Q: A loop tyrosine sits among hydrophobic residues and arginines on our target, the lipoprotein-releasing system ATP-binding protein LolD 1 from Rhodopseudomonas palustris. The binder is a 124-residue nanobody.

The target sequence: MADVLKLDGIRKSYNVGTPVETEVLHGIDLTMQRGDFLALMGPSGSGKSTLLNIIGLLDRPTGGRLLINGEDTGQLSDSALTHLRGHAIGFVFQYHYLISAFTARENVMMPMLVDRGRPDAAMEKRADELLDRVGLSRWRNNSATNMSGGQQQRVAVARALAMDPDLVLADEPTGNLDTKSANDVFELMRQINRERGTTFLLVTHNDDLAERCDRIVRVVDGKIAG

The starting nanobody: EVQLLESGGGEVQPGGSLRLSCAASGFTFSKKFMSWYRQAPGKQREWVSTITNKDYGLYAESVKGRFTISRDNAKNTLYLQMSSLRAEDTAVYYCATMKYGGPYLFVPEAIKYWGQGTLVTVKP

Computed backbone of the complex, before any changes:
Amino acid sequence: MADVLKLDGIRKSYNVGTPVETEVLHGIDLTMQRGDFLALMGPSGSGKSTLLNIIGLLDRPTGGRLLINGEDTGQLSDSALTHLRGHAIGFVFQYHYLISAFTARENVMMPMLVDRGRPDAAMEKRADELLDRVGLSRWRNNSATNMSGGQQQRVAVARALAMDPDLVLADEPTGNLDTKSANDVFELMRQINRERGTTFLLVTHNDDLAERCDRIVRVVDGKIAG
Amino acid sequence: EVQLLESGGGEVQPGGSLRLSCAASGFTFSKKFMSWYRQAPGKQREWVSTITNKDYGLYAESVKGRFTISRDNAKNTLYLQMSSLRAEDTAVYYCATMKYGGPYLFVPEAIKYWGQGTLVTVKP
């Protein structure tokens, strides 16, 4: 059984080969299996954001191996990496980043649009199914600006699922929400994890939410802390 | 190495028009989504428009109906036609794309390649 995510000695340095070269990640080992619901925590400046960018295939490591579904991403061309990111990884951001000119349906379609280049009816049907799953069928034609912060984040969760990813990366997904909405969005992601087996990596500073995950991984000074 | 070079900025009267260009190199231009962003003095960089590799244009609400994004794949050039310009359109305009491509080109944190920008000033 291949791990959904495997980091094997992941290192990241900036300004490599210059006098100001700085290593931020100092050999990170992490594995996730299908269905895991993991919290990633750490103080500001710990390397958490750098690590998330590497896992999300938004930046390359300077050392070690990153495997997604057993495939070593270091061996991929830029084109293959683009395809892998679009298909294997869904993103939920703290600031949802919905396009204000788009309806909820259109926002959920965006990962499929990026993949296909033009909208079509199959994408609309998929988006409607996902919006139903997150409890927003009645709002599918609403502009993103005509929705509450909690509803907007539910749209972002649906968008993250558009390409049926192997792993959803959620970066402080409830950080801009009031307590009730934050709990509702967290429970939505947890329900998706339990019902569909979707793997989640949740970056959060909220101890209460982290304790409700399957396990907590802490990053301190570029390393996994015990 | 990805390179993006914007041009076409300048001063314009309210209600006027400008056309911005972005010359691109170092990647297969025809396969990439390309974006325009802008940054007004003292403000955060904001998304303006994105064009897909199939010429489907997407626009921020504030510019919809006034700006038109286009591309010329033979010339590796991205365009932004701006009309009905207003004082709030004054900004440095940036051409952008992702290092590896991907579904979140309209998310600033996912953008890896930026041009140097071209200044558009709409007179009061």
């Amino acid at each position: 059984m291949a791990d959904v995510l495997k980091l094997d000695g992941i290192r990241k340095s900036y300004n490599v080969g210059t006098p100001v070269e700085t290593e931020v990640l100092h050999g990170i080992d992490l594995t996730m299996q299908r269905g895991d619901f993991l919290a990633l925590m750490g103080p500001s400046g710990s390397g958490k954001s750098t690590l998330l960018n590497i896992i999300g295939l938004l930046d390359r490591p300077t050392g070690g191996r990153l495997l997604i579904n057993g495939e070593d991403t270091g061996q991929l061309s830029d084109s293959a990496l683009t395809h892998l990111r679009g298909h294997a990884i869904g993103f939920v951001f703290q600031y949802h980043y919905l396009i204000s000119a788009f309806t909820a349906r259109e926002n959920v379609m965006m990962p499929m649009l990026v993949d296909r280049g033009r909208p079509d009816a199959a994408m609309e049907k998929r988006a409607d199914e996902l919006l139903d799953r997150v409890g927003l069928s009645r709002w599918r034609n609403n502009s993103a600006t005509n929705m509450s912060g909690g509803q907007q984040q539910r749209v972002a969760v649906a968008r993250a699922l558009a390409m049926d990813p192997d792993l959803v990366l959620a970066d402080e997904p409830t950080g801009n929400l009031d307590t009730k909405s934050a709990n509702d969005v967290f429970e939505l992601m947890r329900q998706i994890n339990r019902e569909r087996g979707t793997t989640f990596l949740l970056v959060t500073h909220n101890d209460d939410l982290a304790e409700r995950c399957d396990r907590i991984v802490r990053v301190v000074d570029g390393k996994i802390a015990g | 190495e990805v390179q993006l070079l914007e041009s076409g900025g300048g001063e314009v009267q309210p209600g006027g028009s400008l056309r911005l260009s972005c010359a691109a190199s170092g990647f297969t231009f025809s396969k990439k989504f390309m974006s325009w962003y802008r940054q007004a003095p003292g403000k955060q960089r904001e998304w303006v428009s994105t064009i897909t590799n199939k010429d489907y244009g997407l626009y921020a609400e504030s510019v919809k109906g006034r700006f038109t994004i286009s591309r010329d794949n033979a010339k590796n050039t991205l365009y932004l036609q701006m009309s009905s310009l207003r004082a709030e359109d004054t900004a440095v305009y940036y051409c952008a794309t992702m290092k590896y491509g991907g579904p979140y080109l309209f998310v600033p944190e996912a953008i890896k390649y930026w041009g140097q920008g071209t200044l558009v000033t709409v007179k009061p």

How should I read the comparisons?

A: Every structure and change in binding is computed, and none is measured. Each round is compared with the parent sequence, meaning the best design so far. Numbering runs sequentially along each chain and follows no antibody scheme.

Q: Rate Y56M, in the binder's CDR2, for its effect on binding.

A: Neutral, the prediction suggests. Neither version settles convincingly on the target, so there are no reliable contacts to compare. The parent sequence keeps Y56.

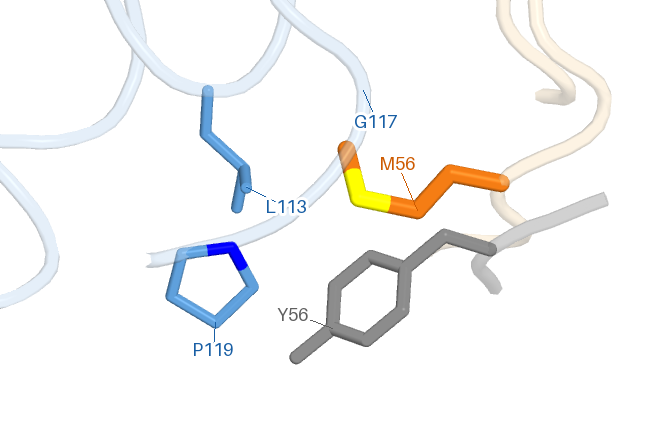
Y56M near target L113, G117 and P119, with the old side chain gray, the new one orange and target residues blue. Dashes in these pictures mark polar contacts in a single prediction; the text follows the consensus of the predictions, so the two can differ.

Q: Is the Y100D variant, in CDR3, predicted to bind more strongly?

A: Yes, it appears to. The nanobody now takes a definite position, with D100 against target helix residue T82. That contact alone hardly explains the gain, but D100 is carried forward.

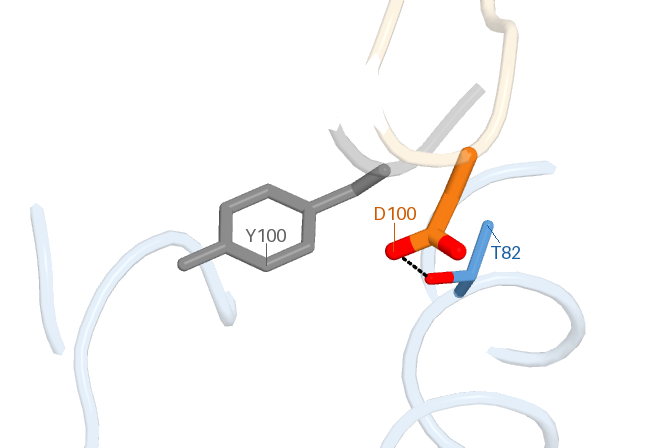
Y100D beside target T82, with the old binder laid onto the new pose.

Q: Does combining T52S, D100Y and A110F reduce the binder's hold?

A: No, the modelled hold becomes firmer, and all three are kept. Binder A110 had no lasting contact, whereas F110 reaches target L58, R85 and F91. Y100 trades target T82 for L58, D78 and R85, with a backbone hydrogen bond to R85. S52 loses target L113 but keeps the hydrogen bond to the G117 backbone. The rings plausibly bury more surface, though no single replacement can take the credit, and aspartate beat tyrosine at 100 in the earlier background.

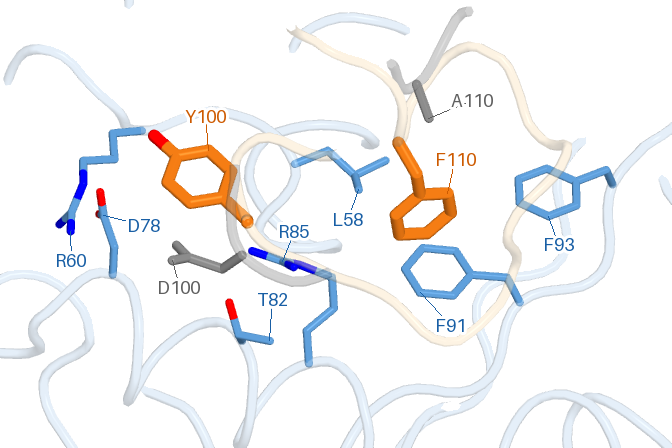
D100Y and A110F with target L58, D78, T82, R85 and F91, the old binder laid onto the new pose.

Q: Say whether L58F, in the binder's CDR2, raises binding.

A: It doesn't; it lowers predicted binding, so leucine stays. Leucine rests on target F102 and L113, and phenylalanine adds M110 and V114. However, binder Y56, Y100 and P103 lose target L113, R85 and P111, respectively. The larger ring may gain its contacts by unseating other residues.

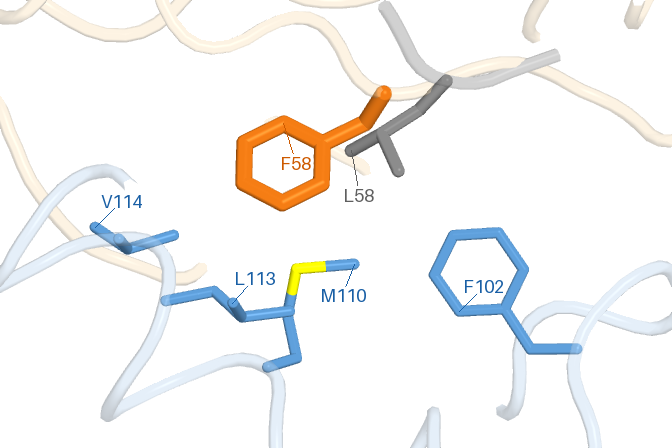
L58F against target F102, M110, L113 and V114.

Q: If K54F and P103M were made, would you call the result stronger or weaker?

A: Far weaker, as computed, and both are dropped. In the parent sequence, K54 lies along target G117 and R118 and hydrogen-bonds to the R116 backbone, while P103 sits against target G86 and P111. The variant has no dependable placement. Losing proline's rigidity might loosen CDR3, but the two effects can't be separated.

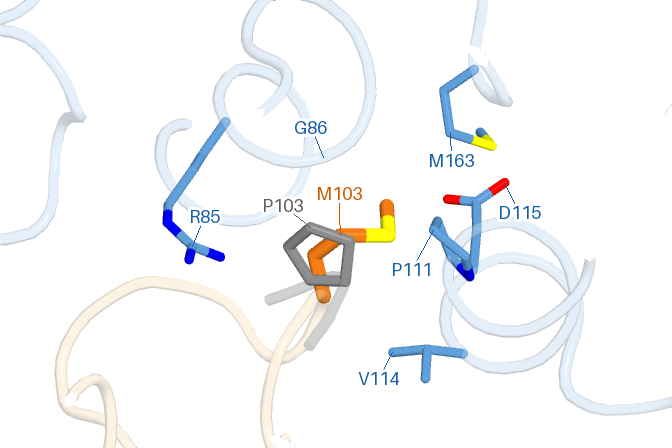
P103M with target R85, G86, P111 and V114.

Q: Judge the variant with F33W and K54E: does binding drop?

A: Yes, it drops in the prediction, and neither is kept. Binder F33, in CDR1, touched target V114, and K54 lay along the target's R116 to R118 stretch. The variant's position is too uncertain for contacts to explain the loss.

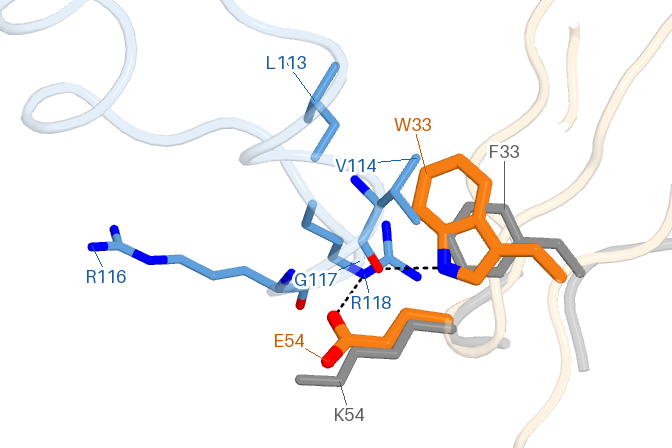
K54E and F33W with target L113, V114, R116, G117 and R118.

Q: How would you rate Y56M on the current parent sequence?

A: Harmful, by the prediction, so Y56 remains. Its ring lies on target L113 and P119, and with methionine the nanobody has no clear placement. A flat ring probably suits that leucine and proline surface. The first round may have shown no cost because there was no settled interface to lose.

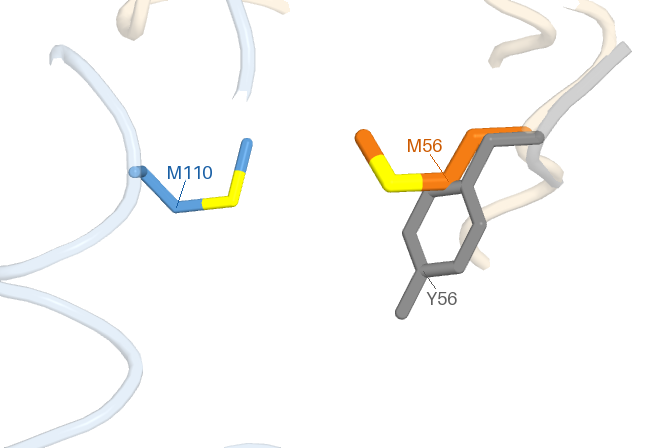
Y56M with target M110, the old binder laid onto the new pose.

Q: Are S52T, P103E and F110G together predicted to strengthen binding?

A: No, binding is probably weaker in the model, and the parent sequence stands. G110 gives up the ring's contacts with target L58, R85 and F91. E103 only grazes target V114, where proline met G86 and P111. T52 keeps its hydrogen bond and regains target L113. Lost CDR3 packing is a plausible cause.

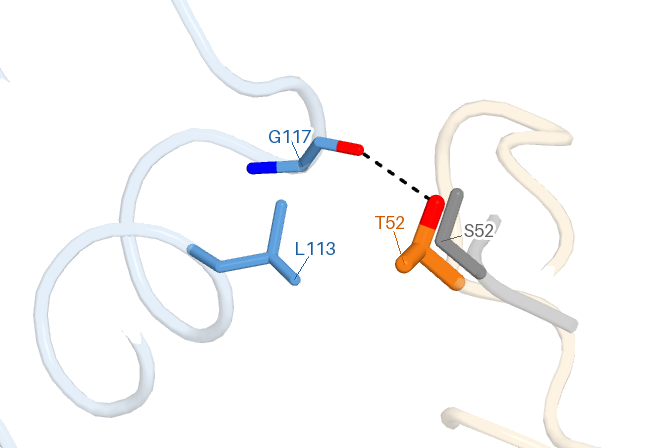
S52T beside target L113 and G117.

Q: Do D55G, M98N and F106Y loosen the binder's hold?

A: Yes, the predicted hold is reduced, so none is kept. Binder D55 only brushed target R118, and G55 has no steady contact, nor does either residue at binder position 98. Y106 meets target I99 and M110 as phenylalanine did. Yet the nanobody shifts: its K32 gains a salt bridge to target D78, while K54, Y56 and Y100 lose packing. Which replacement moves it is unclear.

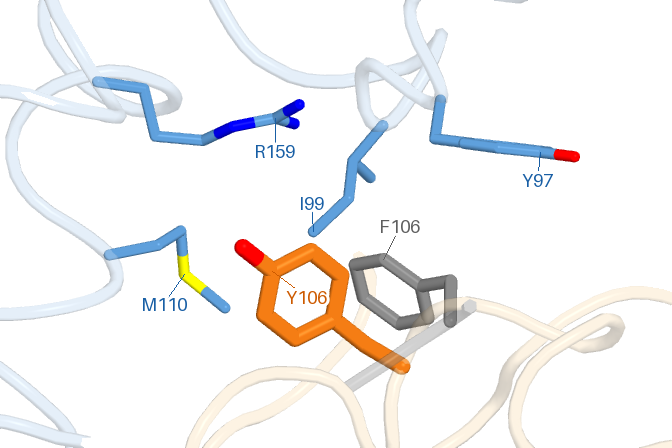
F106Y with target Y97, I99, M110 and R159.

Q: Say whether F33W with F106H raises binding.

A: It does, by a large predicted margin, and both join the parent sequence. W33 covers target L113 as well as the V114 that phenylalanine reached. H106 keeps target I99, gives up M110 and hydrogen-bonds to the backbone of Y97, the loop tyrosine. Wider hydrophobic cover and a polar ring meeting the backbone could both help, though their shares are unknown.

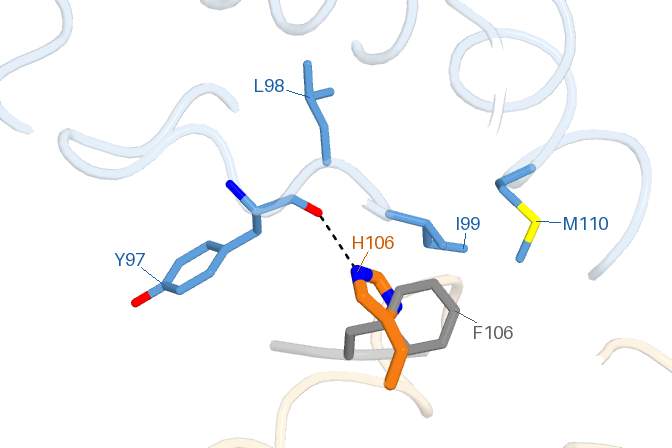
F106H with target Y97, L98, I99 and M110.

Q: Would S52T plus P103E make a stronger or weaker binder?

A: Neither; computed binding is comparable, and S52 and P103 stay. Threonine meets target G117 just as serine does. E103 keeps target P111, trades M110 for V114 and forms a salt bridge with R85. Binder W33, K54 and Y56 lose some packing, so gains and losses may cancel.

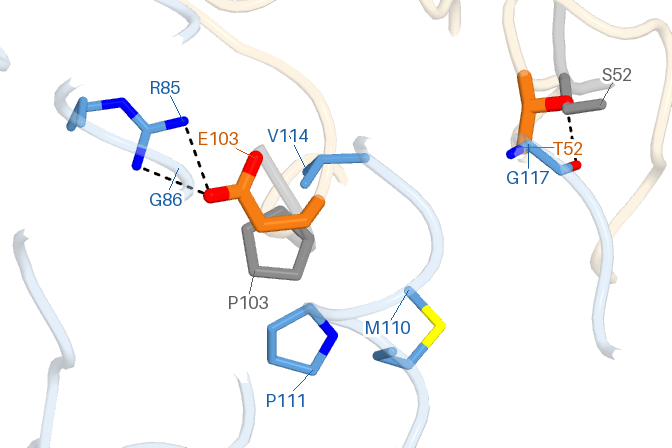
P103E and S52T with target R85, M110, P111, V114 and G117.

Q: Judge K54Q: does binding fall?

A: No, it is predicted to hold steady, and K54 remains. Glutamine also lies on target G117 and R118 and keeps the backbone hydrogen bond to R118. Those contacts apparently don't need a positive charge.

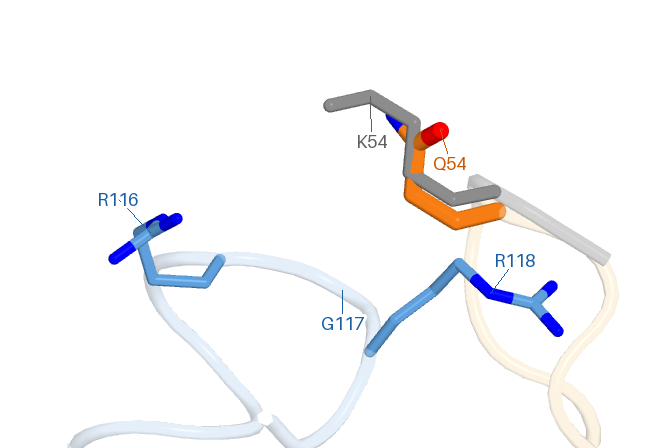
K54Q beside target R116, G117 and R118.

Q: Rate G102S together with L105F.

A: Beneficial, the model suggests, and both are carried forward. Binder L105 had no consistent contact, but F105 reaches target I99 and M110. Binder position 102 only skims target V114 either way. The ring on that hydrophobic patch is the likelier contributor, though it isn't tested alone.

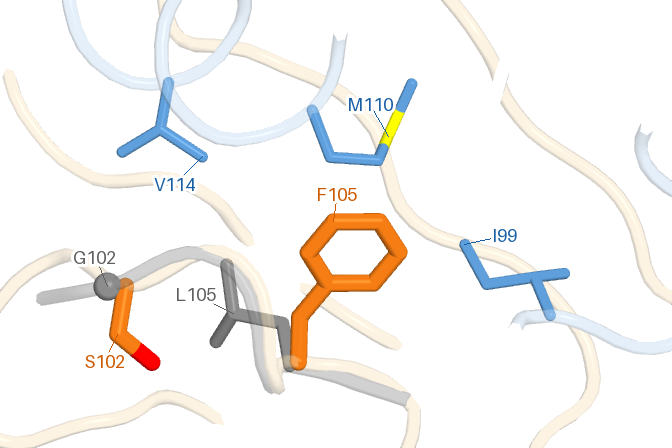
L105F and G102S with target I99, M110 and V114.

Q: Is D55S predicted to bind more strongly?

A: No, it appears comparable, so D55 stays. Both side chains make only glancing contact with target R118, which suggests that aspartate gains little from the nearby positive charge.

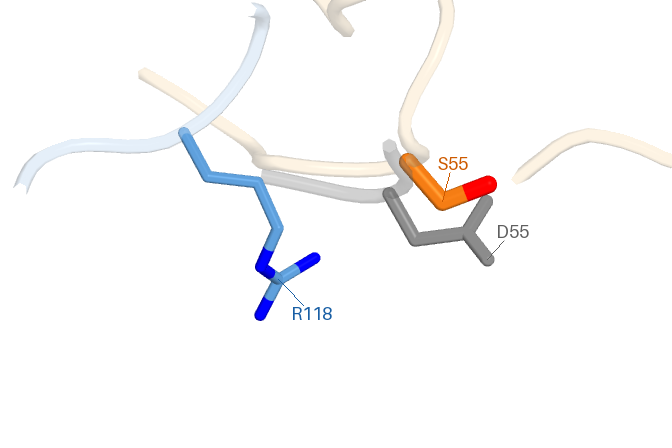
D55S beside target R118.

Q: Does K54E with H106Y reduce the hold?

A: Yes, the modelled hold is greatly reduced, and both are dropped. E54 keeps lysine's contacts. Y106 keeps the hydrogen bond to the target's Y97 backbone, adding packing on Y97 and a hydrogen bond to R159. But binder P103, Y104 and F105 lose target V114, Y97 and I99, respectively, so the bigger ring may disturb its CDR3 neighbours.

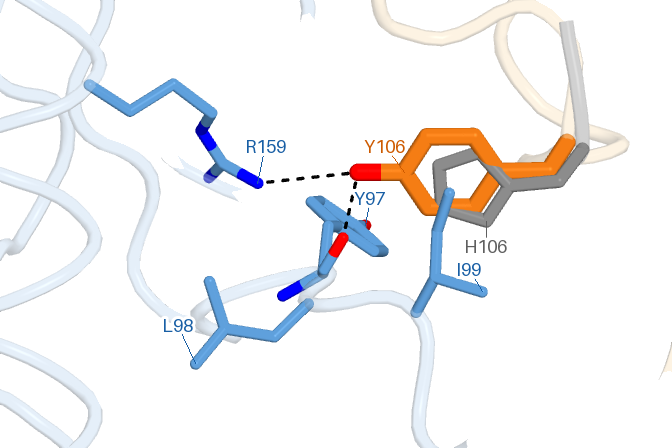
H106Y with target Y97, L98, I99 and R159.

Q: Say whether G101N raises binding.

A: It does, slightly, in the prediction, and N101 is kept. Both residues merely graze target V114, so the contacts don't explain the gain.

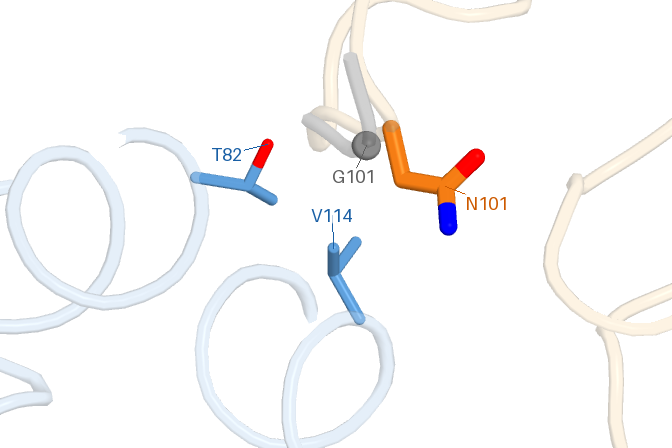
G101N with target T82 and V114.

Q: With K54Q, D55W and P103W, would you call the binder stronger or weaker?

A: Weaker, as modelled, so the parent sequence is unchanged. Contacts at binder positions 54 and 55 stay the same. W103 retains target M110 and P111, loses V114 and extends to F93, Y97 and R159, while binder Y104 loses target Y97. Tryptophan may be competing with its neighbour for that surface.

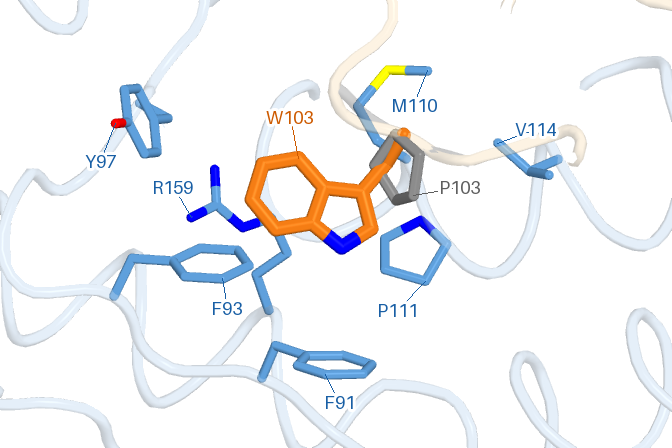
P103W with target F93, Y97, M110, P111, V114 and R159.

Q: Judge K54E on its own: does binding drop?

A: No, predicted binding holds steady, and K54 stays. Glutamate preserves the packing on target G117 and R118 and the backbone hydrogen bond to R118. This points to H106Y as the main cause of the large loss when the two were paired, although the parent sequence differed slightly then.

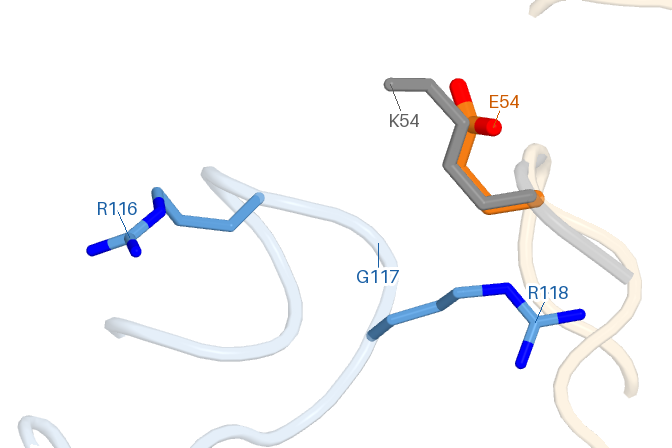
K54E beside target R116, G117 and R118.

Q: Which design ranks highest overall?

A: The parent sequence reached with G101N, which is predicted to bind far better than the start and has a confidently modelled interface. It carries F33W, T52S, G101N, G102S, L105F, F106H and A110F, with tyrosine back at 100.

Its sequence: EVQLLESGGGEVQPGGSLRLSCAASGFTFSKKWMSWYRQAPGKQREWVSTISNKDYGLYAESVKGRFTISRDNAKNTLYLQMSSLRAEDTAVYYCATMKYNSPYFHVPEFIKYWGQGTLVTVKP

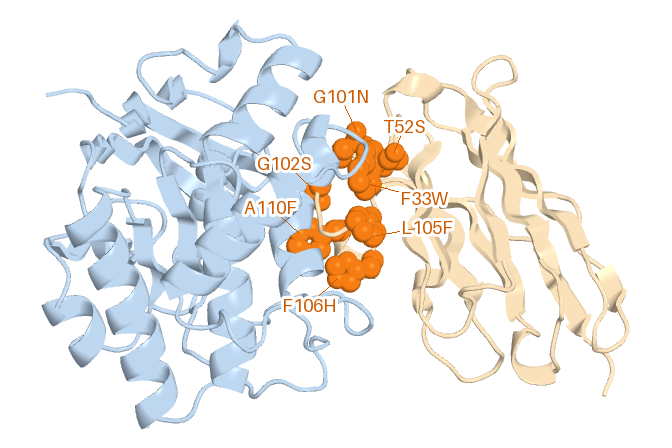
The whole final complex, with the target pale blue, the binder pale orange and side chains that differ from the start as orange spheres.

Q: What does this target want from a binder?

A: The predictions favor a ring-rich CDR3 around target Y97. Binder Y104 and F110 both rest on target F93 and Y97, V107 also meets Y97, F105 covers target I99 and M110, and Y100 lies on target R85. At binder position 106 they favor histidine, compact and able to hydrogen-bond to the Y97 backbone. At 103, proline fits against target M110, P111 and V114, although a variant with glutamate is comparable.

Along target L113 to P119, they favor aromatic binder residues at 33 and 56, leucine at 58, and a small hydroxyl side chain at 52 for the target's G117 backbone. Binder position 54 accepts lysine, glutamine or glutamate, and 55 accepts aspartate or serine.

They disfavor methionine at binder position 56 and phenylalanine at 58. Combined replacements also argue against tyrosine at 106, methionine or tryptophan at 103 and, less surely, glycine at 110. A larger side chain seems to help where it reaches free hydrophobic surface, and to hurt where it displaces neighbours that already fit.